# Designing a nanobody against Bemisia tabaci protein C10

The target, protein C10 from Bemisia tabaci: MGDSSTFDVETAKAALMDILEAFEKHEQAPKLEQAKKNCGNDMLKTMQYVFPILVQIQMDVIKKYGFSDDRKGIVQFTQEIKVLEQEDETIMNLHGQIRSYFMPPINITNEALL

The starting nanobody, numbered sequentially along its chain: QVQLQESGGGLVQAGGSLRLTCALSERISSIDWMGWFRQPPGKEREFVASLLILVDITHYTDSVKGRFTISRDNAENTLYLQMNSLKTEDTAVYYCAAIRWNLRNLGEVYAYWGQGTQVTVSS

A model of the two together, with the target as the first chain:
Amino acid sequence: MGDSSTFDVETAKAALMDILEAFEKHEQAPKLEQAKKNCGNDMLKTMQYVFPILVQIQMDVIKKYGFSDDRKGIVQFTQEIKVLEQEDETIMNLHGQIRSYFMPPINITNEALL
Amino acid sequence: QVQLQESGGGLVQAGGSLRLTCALSERISSIDWMGWFRQPPGKEREFVASLLILVDITHYTDSVKGRFTISRDNAENTLYLQMNSLKTEDTAVYYCAAIRWNLRNLGEVYAYWGQGTQVTVSS
């Protein structure tokens, strides 16, 4: 549906750069910063409150590139990027930068669960 | 309501291996995050490993990196934890957890827990 013939290497680079920009500049970016502050080093809170904002920003950006505005869309986008990054170092680097936003808090080995 | 059922625990010698399984009552594709936690004797429950399903990112606590591998089988609706090179310090009750977000109303989350499976590593 996001036609594979139209989601080539150059389009993928544009989408990844748009996502990285959106993490900093999207209207949800202030909520992201507040959630990080509220969650601190708590891995469970981070998974509950930080990561869904990052995913929602990604979903909003990729719909402009023909991916559906739902969980199926973000899954398909991720699969397409994983294929392309095997053959393009720039895509691998950009995707790695996106992944770094999902890094867990420091000292996660002692976090309590509730 | 998602139900989680752990299995595969038991008694194992240090240096040995175990594979934990977490069976889900719903399709794994309806879950946004899954993970494993453990509670050592007399200690608080702690994070072990996670899989952020929508973006396919895995995380491991430092003490298990290189020894434990989280994986999934979508067709069987299962999450796995392969535990190699086990140490006595890995002795704990292991819990499977799943999280579903309300992407329409961020801040509303649904967390589900299994009942746990005992892993005992003898020296």

All structures here are computed models of the complex, and every binding outcome is a prediction drawn from them rather than a measurement.

1. The first edit was L103→F in CDR3, where the leucine lay against target M59 and R71 and made a backbone hydrogen bond to target Q56. It was predicted to boost binding, and the variant became the reference. The phenylalanine kept those contacts and added packing on target P52, V55 and Q56, so the larger ring probably covered more of this partly nonpolar helical surface.

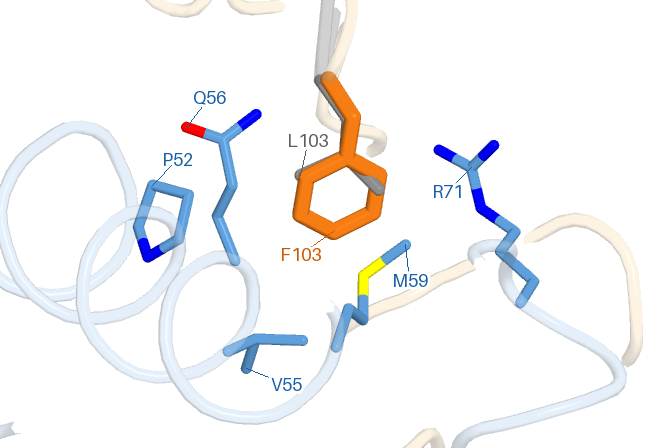
L103→F near target P52, V55, Q56, M59 and R71, with the old side chain gray, the new one orange and the target's residues blue. These views use one predicted model apiece and draw its polar contacts as dashes; only those that persist from model to model count as bonds in the text.

2. L54→Y and I57→Y in CDR2 came with V109→T in CDR3. L54 had touched target R71 and I74, I57 target R99 and F102, and V109 target Q48 and Y49. The variant ranked worse. Y54 moved off R71, T109 left Y49, and Y57 gained a hydrogen bond to target H95. Binder H59 also lost its hold on target F102, suggesting that the bulkier rings may have unsettled CDR2.

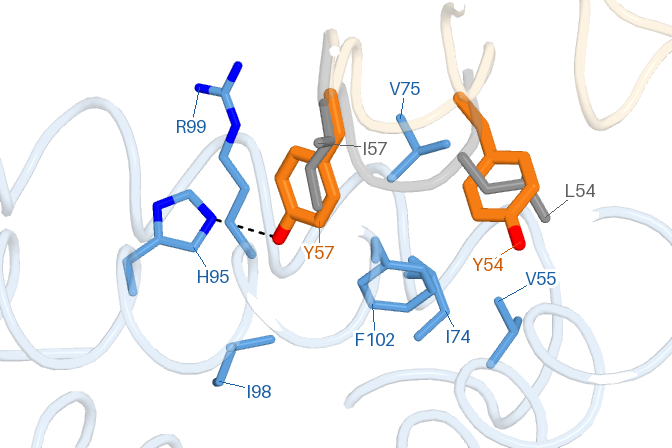
L54→Y and I57→Y with target V55, I74, V75, H95, R99 and F102.

3. D32→E lengthened the CDR1 residue that formed a salt bridge with target R71, while F103→V removed the ring lying across target P52, V55, Q56 and M59. The pair was predicted to weaken binding greatly. The salt bridge survived, but V103 only grazed the target, and binder W101 lost two hydrogen bonds. Valine was probably too short for this patch.

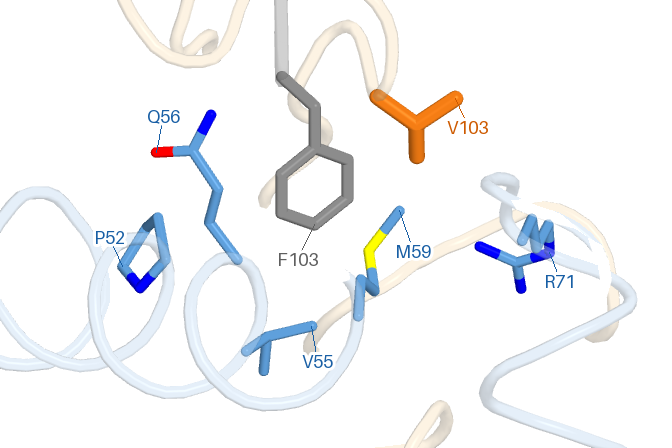
F103→V beside target P52, V55, Q56, M59 and R71.

4. Next came D32→S, at the partner of target R71, and I57→N, at the residue resting on target R99 and F102. This was computed to be strongly unfavorable. The binder shifted its pose, S32 hardly reached R71, and N57 kept only R99. Giving up a charge pair and a nonpolar contact together was the likely cost, though their shares could not be separated.

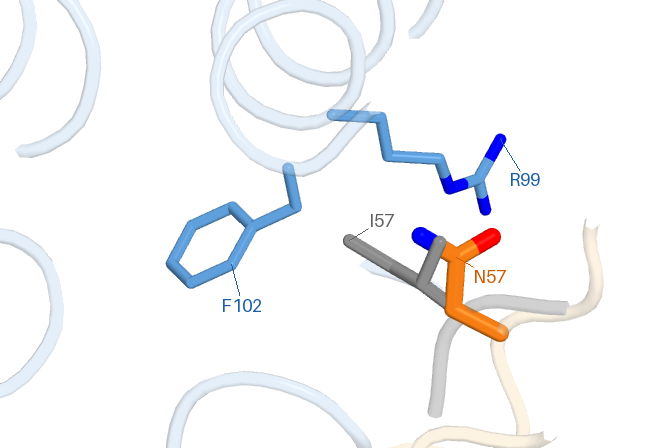
I57→N beside target R99 and F102.

5. L54→F and F103→W enlarged two residues that both touched target R71, the first also meeting target I74 and the second the patch around target P52. Predicted binding diminished. The pose moved, F54 exchanged R71 for target V55, and W103 reached target D70 while leaving P52 and Q56. The larger rings perhaps could not both fit in the original orientation.

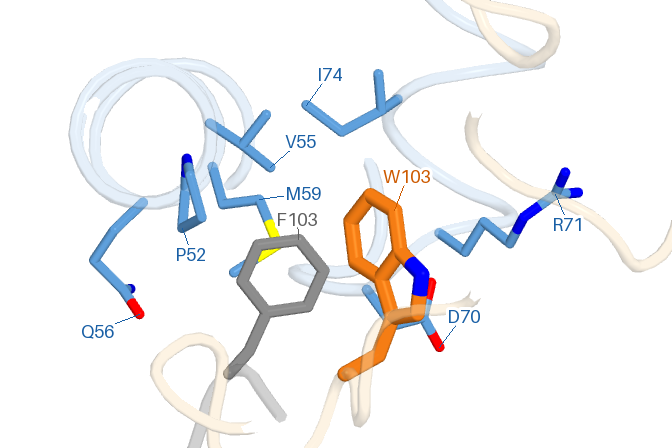
F103→W with target P52, V55, Q56, M59, D70 and R71.

6. F103→Y added only a hydroxyl to the ring that packed on target P52, V55, Q56, M59 and R71. It ranked worse than the reference. The tyrosine retained V55, M59 and the backbone hydrogen bond to Q56 but lost the other packing. The hydroxyl found no hydrogen-bond partner on the target and probably displaced the ring.

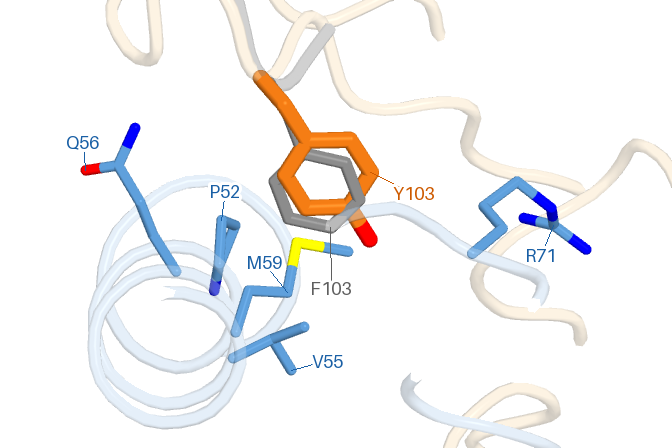
F103→Y against target P52, V55, Q56, M59 and R71.

7. R100→K altered a CDR3 residue that only brushed target R71. Predicted binding was essentially unchanged, and the reference stayed. The lysine made no lasting target contact, consistent with a position that contributed little directly.

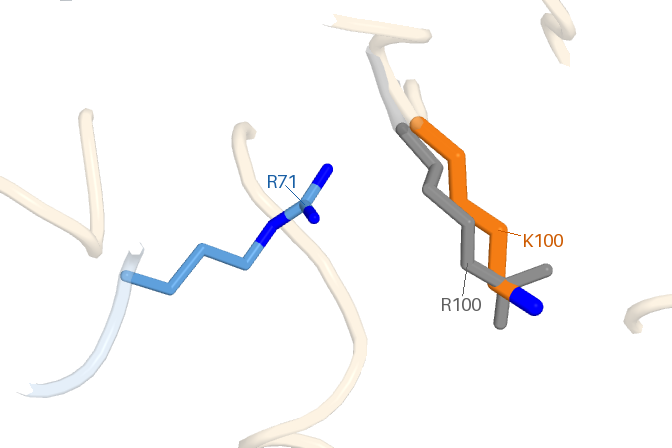
R100→K near target R71.

8. Two threonines entered CDR2: S50→T, where the serine skimmed target M43 and M47, and I57→T, where the isoleucine packed on target R99 and F102. The combination was computed to be unfavorable. T50 remained marginal, while T57 lost F102 and scarcely met R99. The smaller, more polar side chain at 57 was the likelier cause.

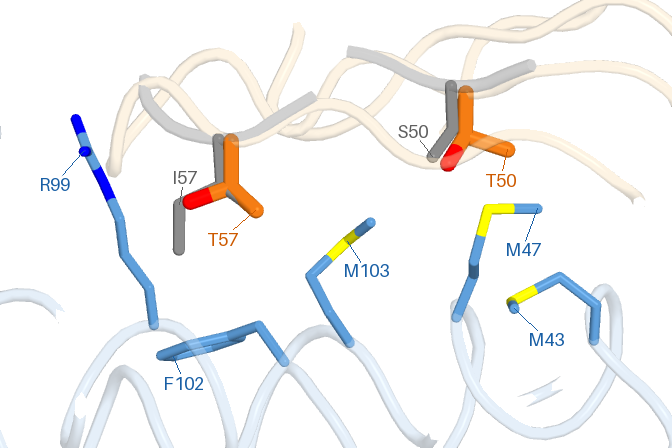
S50→T and I57→T with target M43, M47, R99 and F102.

9. This variant combined W33→Y, D56→Q and F103→R. W33 had rested on target M47, D56 had formed a salt bridge with target K82, and F103 had covered the patch from target P52 to M59. It ranked far worse. Y33 gained contacts, Q56 on the binder still hydrogen-bonded to K82, and R103 formed a salt bridge with target D69. However, R103 abandoned target P52, V55 and Q56, and binder W101 lost two hydrogen bonds. The new polar contacts apparently did not repay these losses.

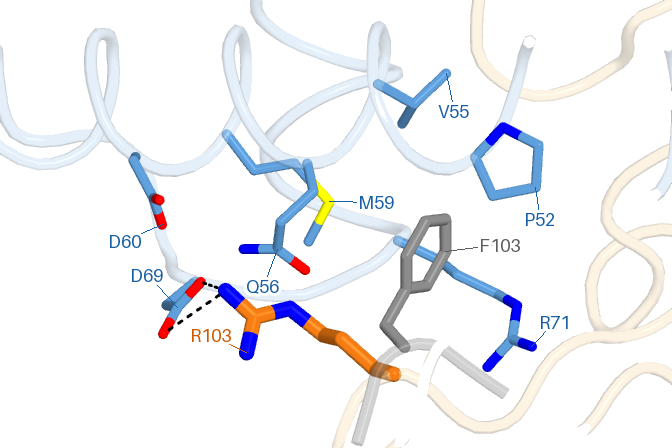
F103→R with target P52, V55, Q56, M59, D69 and R71.

10. L54→I and V55→L reshaped neighboring CDR2 residues, the first touching target R71 and I74 and the second target F102. The variant ranked about level with the reference and was not kept. Both new residues preserved those contacts, with I54 adding target V55 and L55 adding I74. This surface seemed tolerant of similar aliphatic shapes.

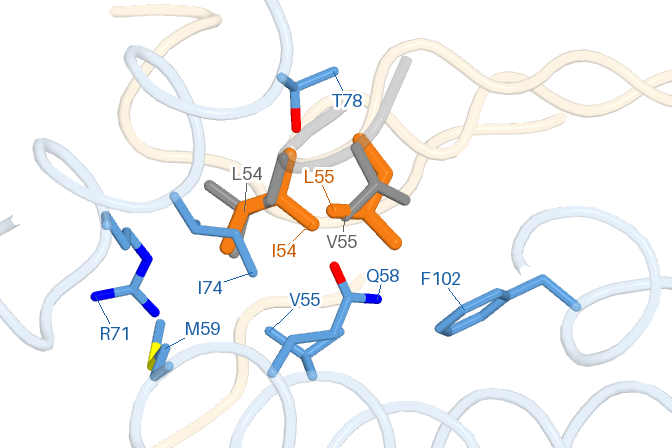
L54→I and V55→L with target V55, R71, I74 and F102.

11. W101→L, V109→I and A111→G all fell in CDR3. W101 had packed on target F51, P52 and V55 and hydrogen-bonded to target M47 and R71; V109 touched target Q48 and Y49, and A111 just reached Q48. Together the edits were predicted to diminish binding. L101 lost both hydrogen bonds, I109 kept only Q48, and G111 had no steady contact. Binder F103 also slipped off target P52 and V55, so the loop as a whole may have sat less well.

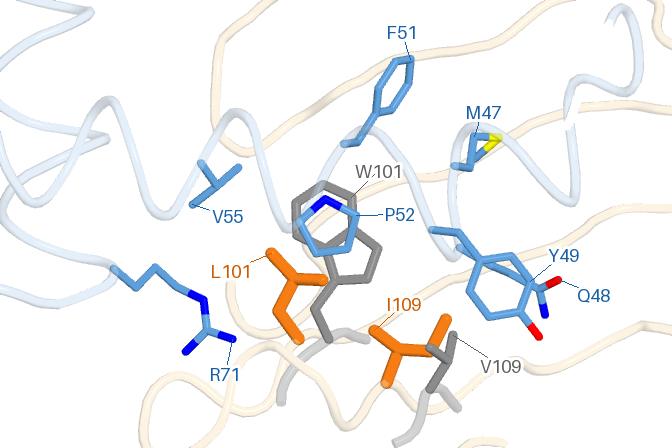
W101→L and V109→I with target M47, Q48, Y49, F51, P52, V55 and R71.

12. V55→I added one carbon to the binder residue lying on target F102. It made no appreciable difference to the ranking, and the valine stayed. The isoleucine touched the same ring and found no new partner, which probably explains the lack of gain.

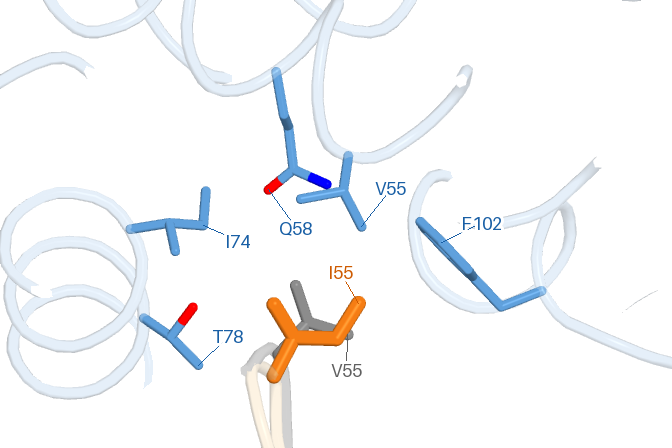
V55→I near target I74, T78 and F102.

13. G107→Y was paired with V109→A. The glycine had been at the fringe of target Y49, and the valine packed on target Q48 and Y49. The computed effect was neutral, and neither edit was carried forward. Y107 still hardly touched Y49, while A109 lost that contact but gained a backbone hydrogen bond to Q48. Nonpolar bulk seemed to matter little here.

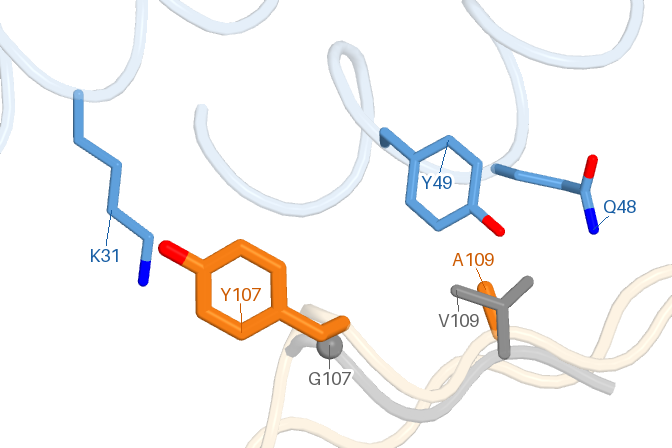
G107→Y and V109→A near target Q48 and Y49.

14. W101→Y replaced the ring that packed on target F51, P52 and V55 and hydrogen-bonded to M47 and R71, while A111→E extended a residue barely reaching target Q48. The pair was predicted to strengthen binding and became the reference. Y101 kept both hydrogen bonds and packed on Q48 and P52, E111 hydrogen-bonded to Q48, and binder H59 gained target M43 and F51. Better engagement of the Q48 amide was a plausible reason, although neither edit was tested alone.

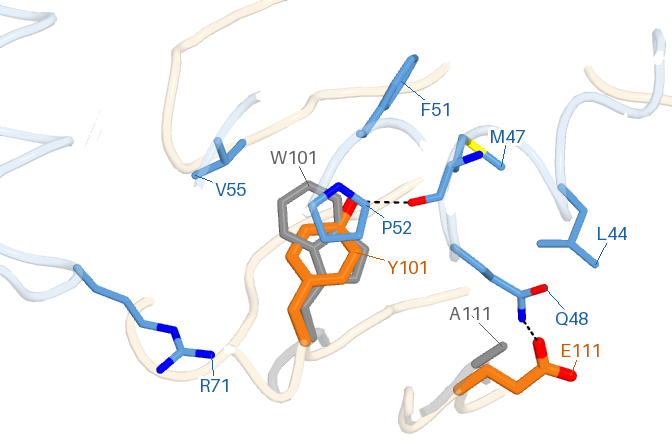
W101→Y and A111→E with target M47, Q48, F51, P52, V55 and R71.

15. H59→I, Y101→I and V109→S were made together. H59 had packed on target M43, F51 and P104 and hydrogen-bonded to the backbone of target F102. Y101 held the contacts just described, and V109 lay on target Q48 and Y49. The variant ranked better, and all three edits passed into the reference. I59 kept only F51, I101 kept target P52 and the backbone bond to R71, and S109 hydrogen-bonded to Q48. Binder W33 took over the hydrogen bond to the target M47 backbone and spread onto target P52 and V55. The smaller residue at 101 may have made room for it, but leucine there had been part of a lower-ranked variant, so size alone was not the explanation.

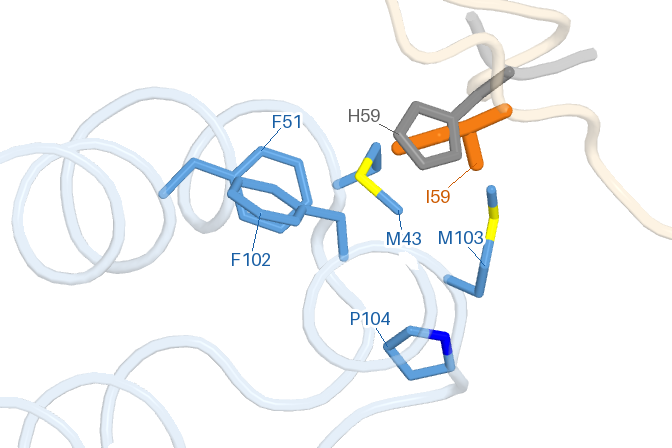
H59→I with target M43, F51, F102 and P104.

16. I57→F enlarged the residue on target R99 and F102, and F103→S removed the ring from target P52, V55, M59 and R71. Predicted binding weakened sharply. F57 added target H95 and I98, but S103 made no steady contact. Emptying the patch under 103 probably outweighed any gain in CDR2.

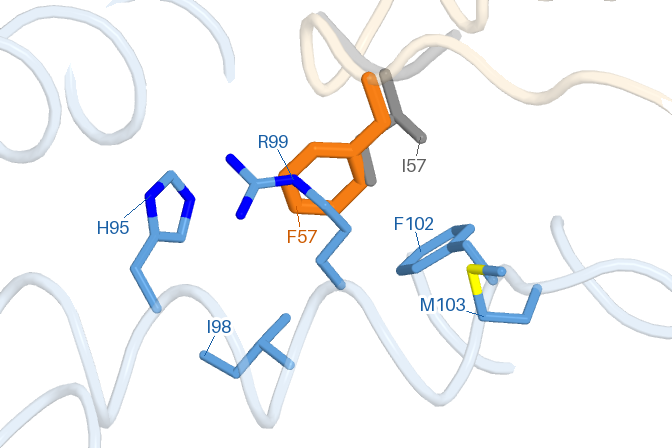
I57→F with target H95, I98, R99 and F102.

17. D32→N neutralized the salt-bridge partner of target R71, and F103→I changed the residue covering target P52, V55, M59 and R71. The variant ranked about the same, leaving the reference in place. N32 barely met R71, but I103 packed on P52, V55, Q56 and M59 and kept the backbone hydrogen bond to Q56. Binder S29 and I31 made backbone hydrogen bonds to R71, and binder R104 paired with target D60. Isoleucine apparently covered enough of the patch, and the new polar contacts may have offset the lost bridge.

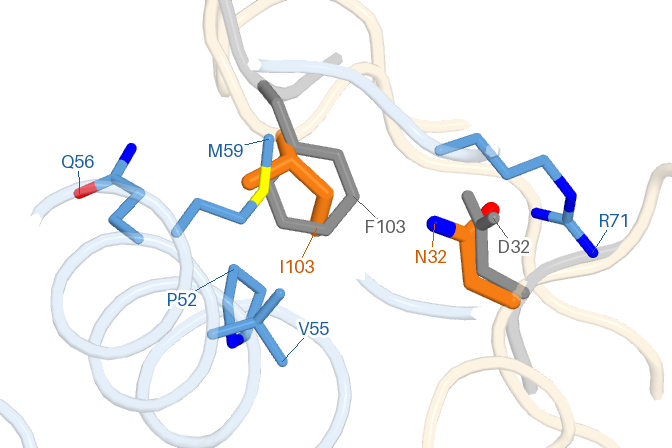
D32→N and F103→I with target P52, V55, Q56, M59 and R71.

18. I57→E and F103→R put charges in place of the residues packing on target R99 and F102 and on target P52, V55, M59 and R71, respectively. The result was computed to be highly unfavorable. E57 formed a salt bridge with R99 and R103 one with target D69, yet the first lost F102 and the second all its former packing. Exposed charge pairs, which compete with water, were probably a poor exchange for buried nonpolar surface.

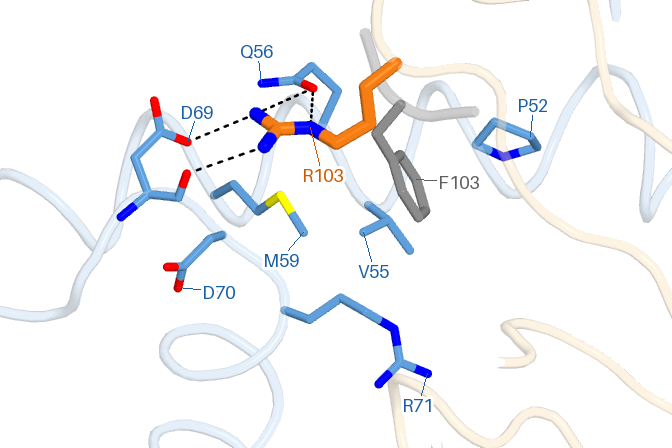
F103→R with target P52, V55, Q56, M59, D69 and R71.

The best design was variant 15, which ranked far better than the start and had a confidently modeled interface. It carried H59→I, W101→I, L103→F, V109→S and A111→E.

Its sequence: QVQLQESGGGLVQAGGSLRLTCALSERISSIDWMGWFRQPPGKEREFVASLLILVDITIYTDSVKGRFTISRDNAENTLYLQMNSLKTEDTAVYYCAAIRINFRNLGESYEYWGQGTQVTVSS

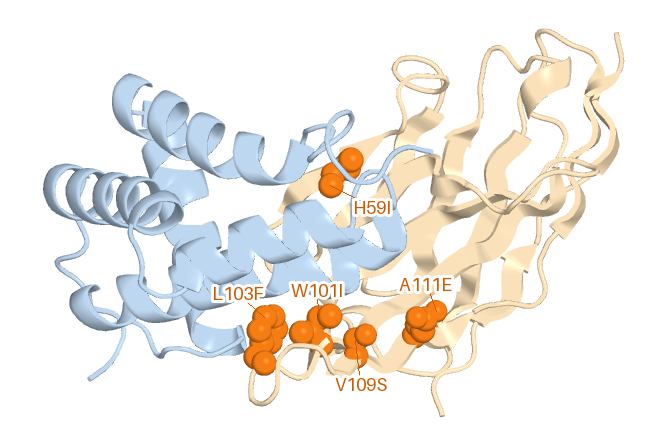
The final complex, with the target pale blue, the binder pale orange and the side chains that differ from the start as orange spheres.

The predictions favored a largely nonpolar interface with a few polar anchors. The clearest preference was at binder 103, over target P52, V55 and M59: phenylalanine beat leucine and tyrosine in direct comparisons, and isoleucine was tolerated alongside another edit. Binder W33 covered target M47, F51, P52 and V55, flanked by isoleucines at 59 and 101, with L106 on target P52 and I53. In CDR2, aliphatic residues at 52, 54, 55 and 57 suited the surface around target I74 and F102. Target Q48 accepted hydrogen bonds from binder S109 and E111, and binder D32 and D56 paired with target R71 and K82, though the D32 bridge appeared replaceable.

The models argued against short, charged or oversized residues at binder 103, aromatic rings at 54, and replacing I57, although these changes were only seen in combination with others. Above all, they disfavored trading nonpolar packing for a new salt bridge.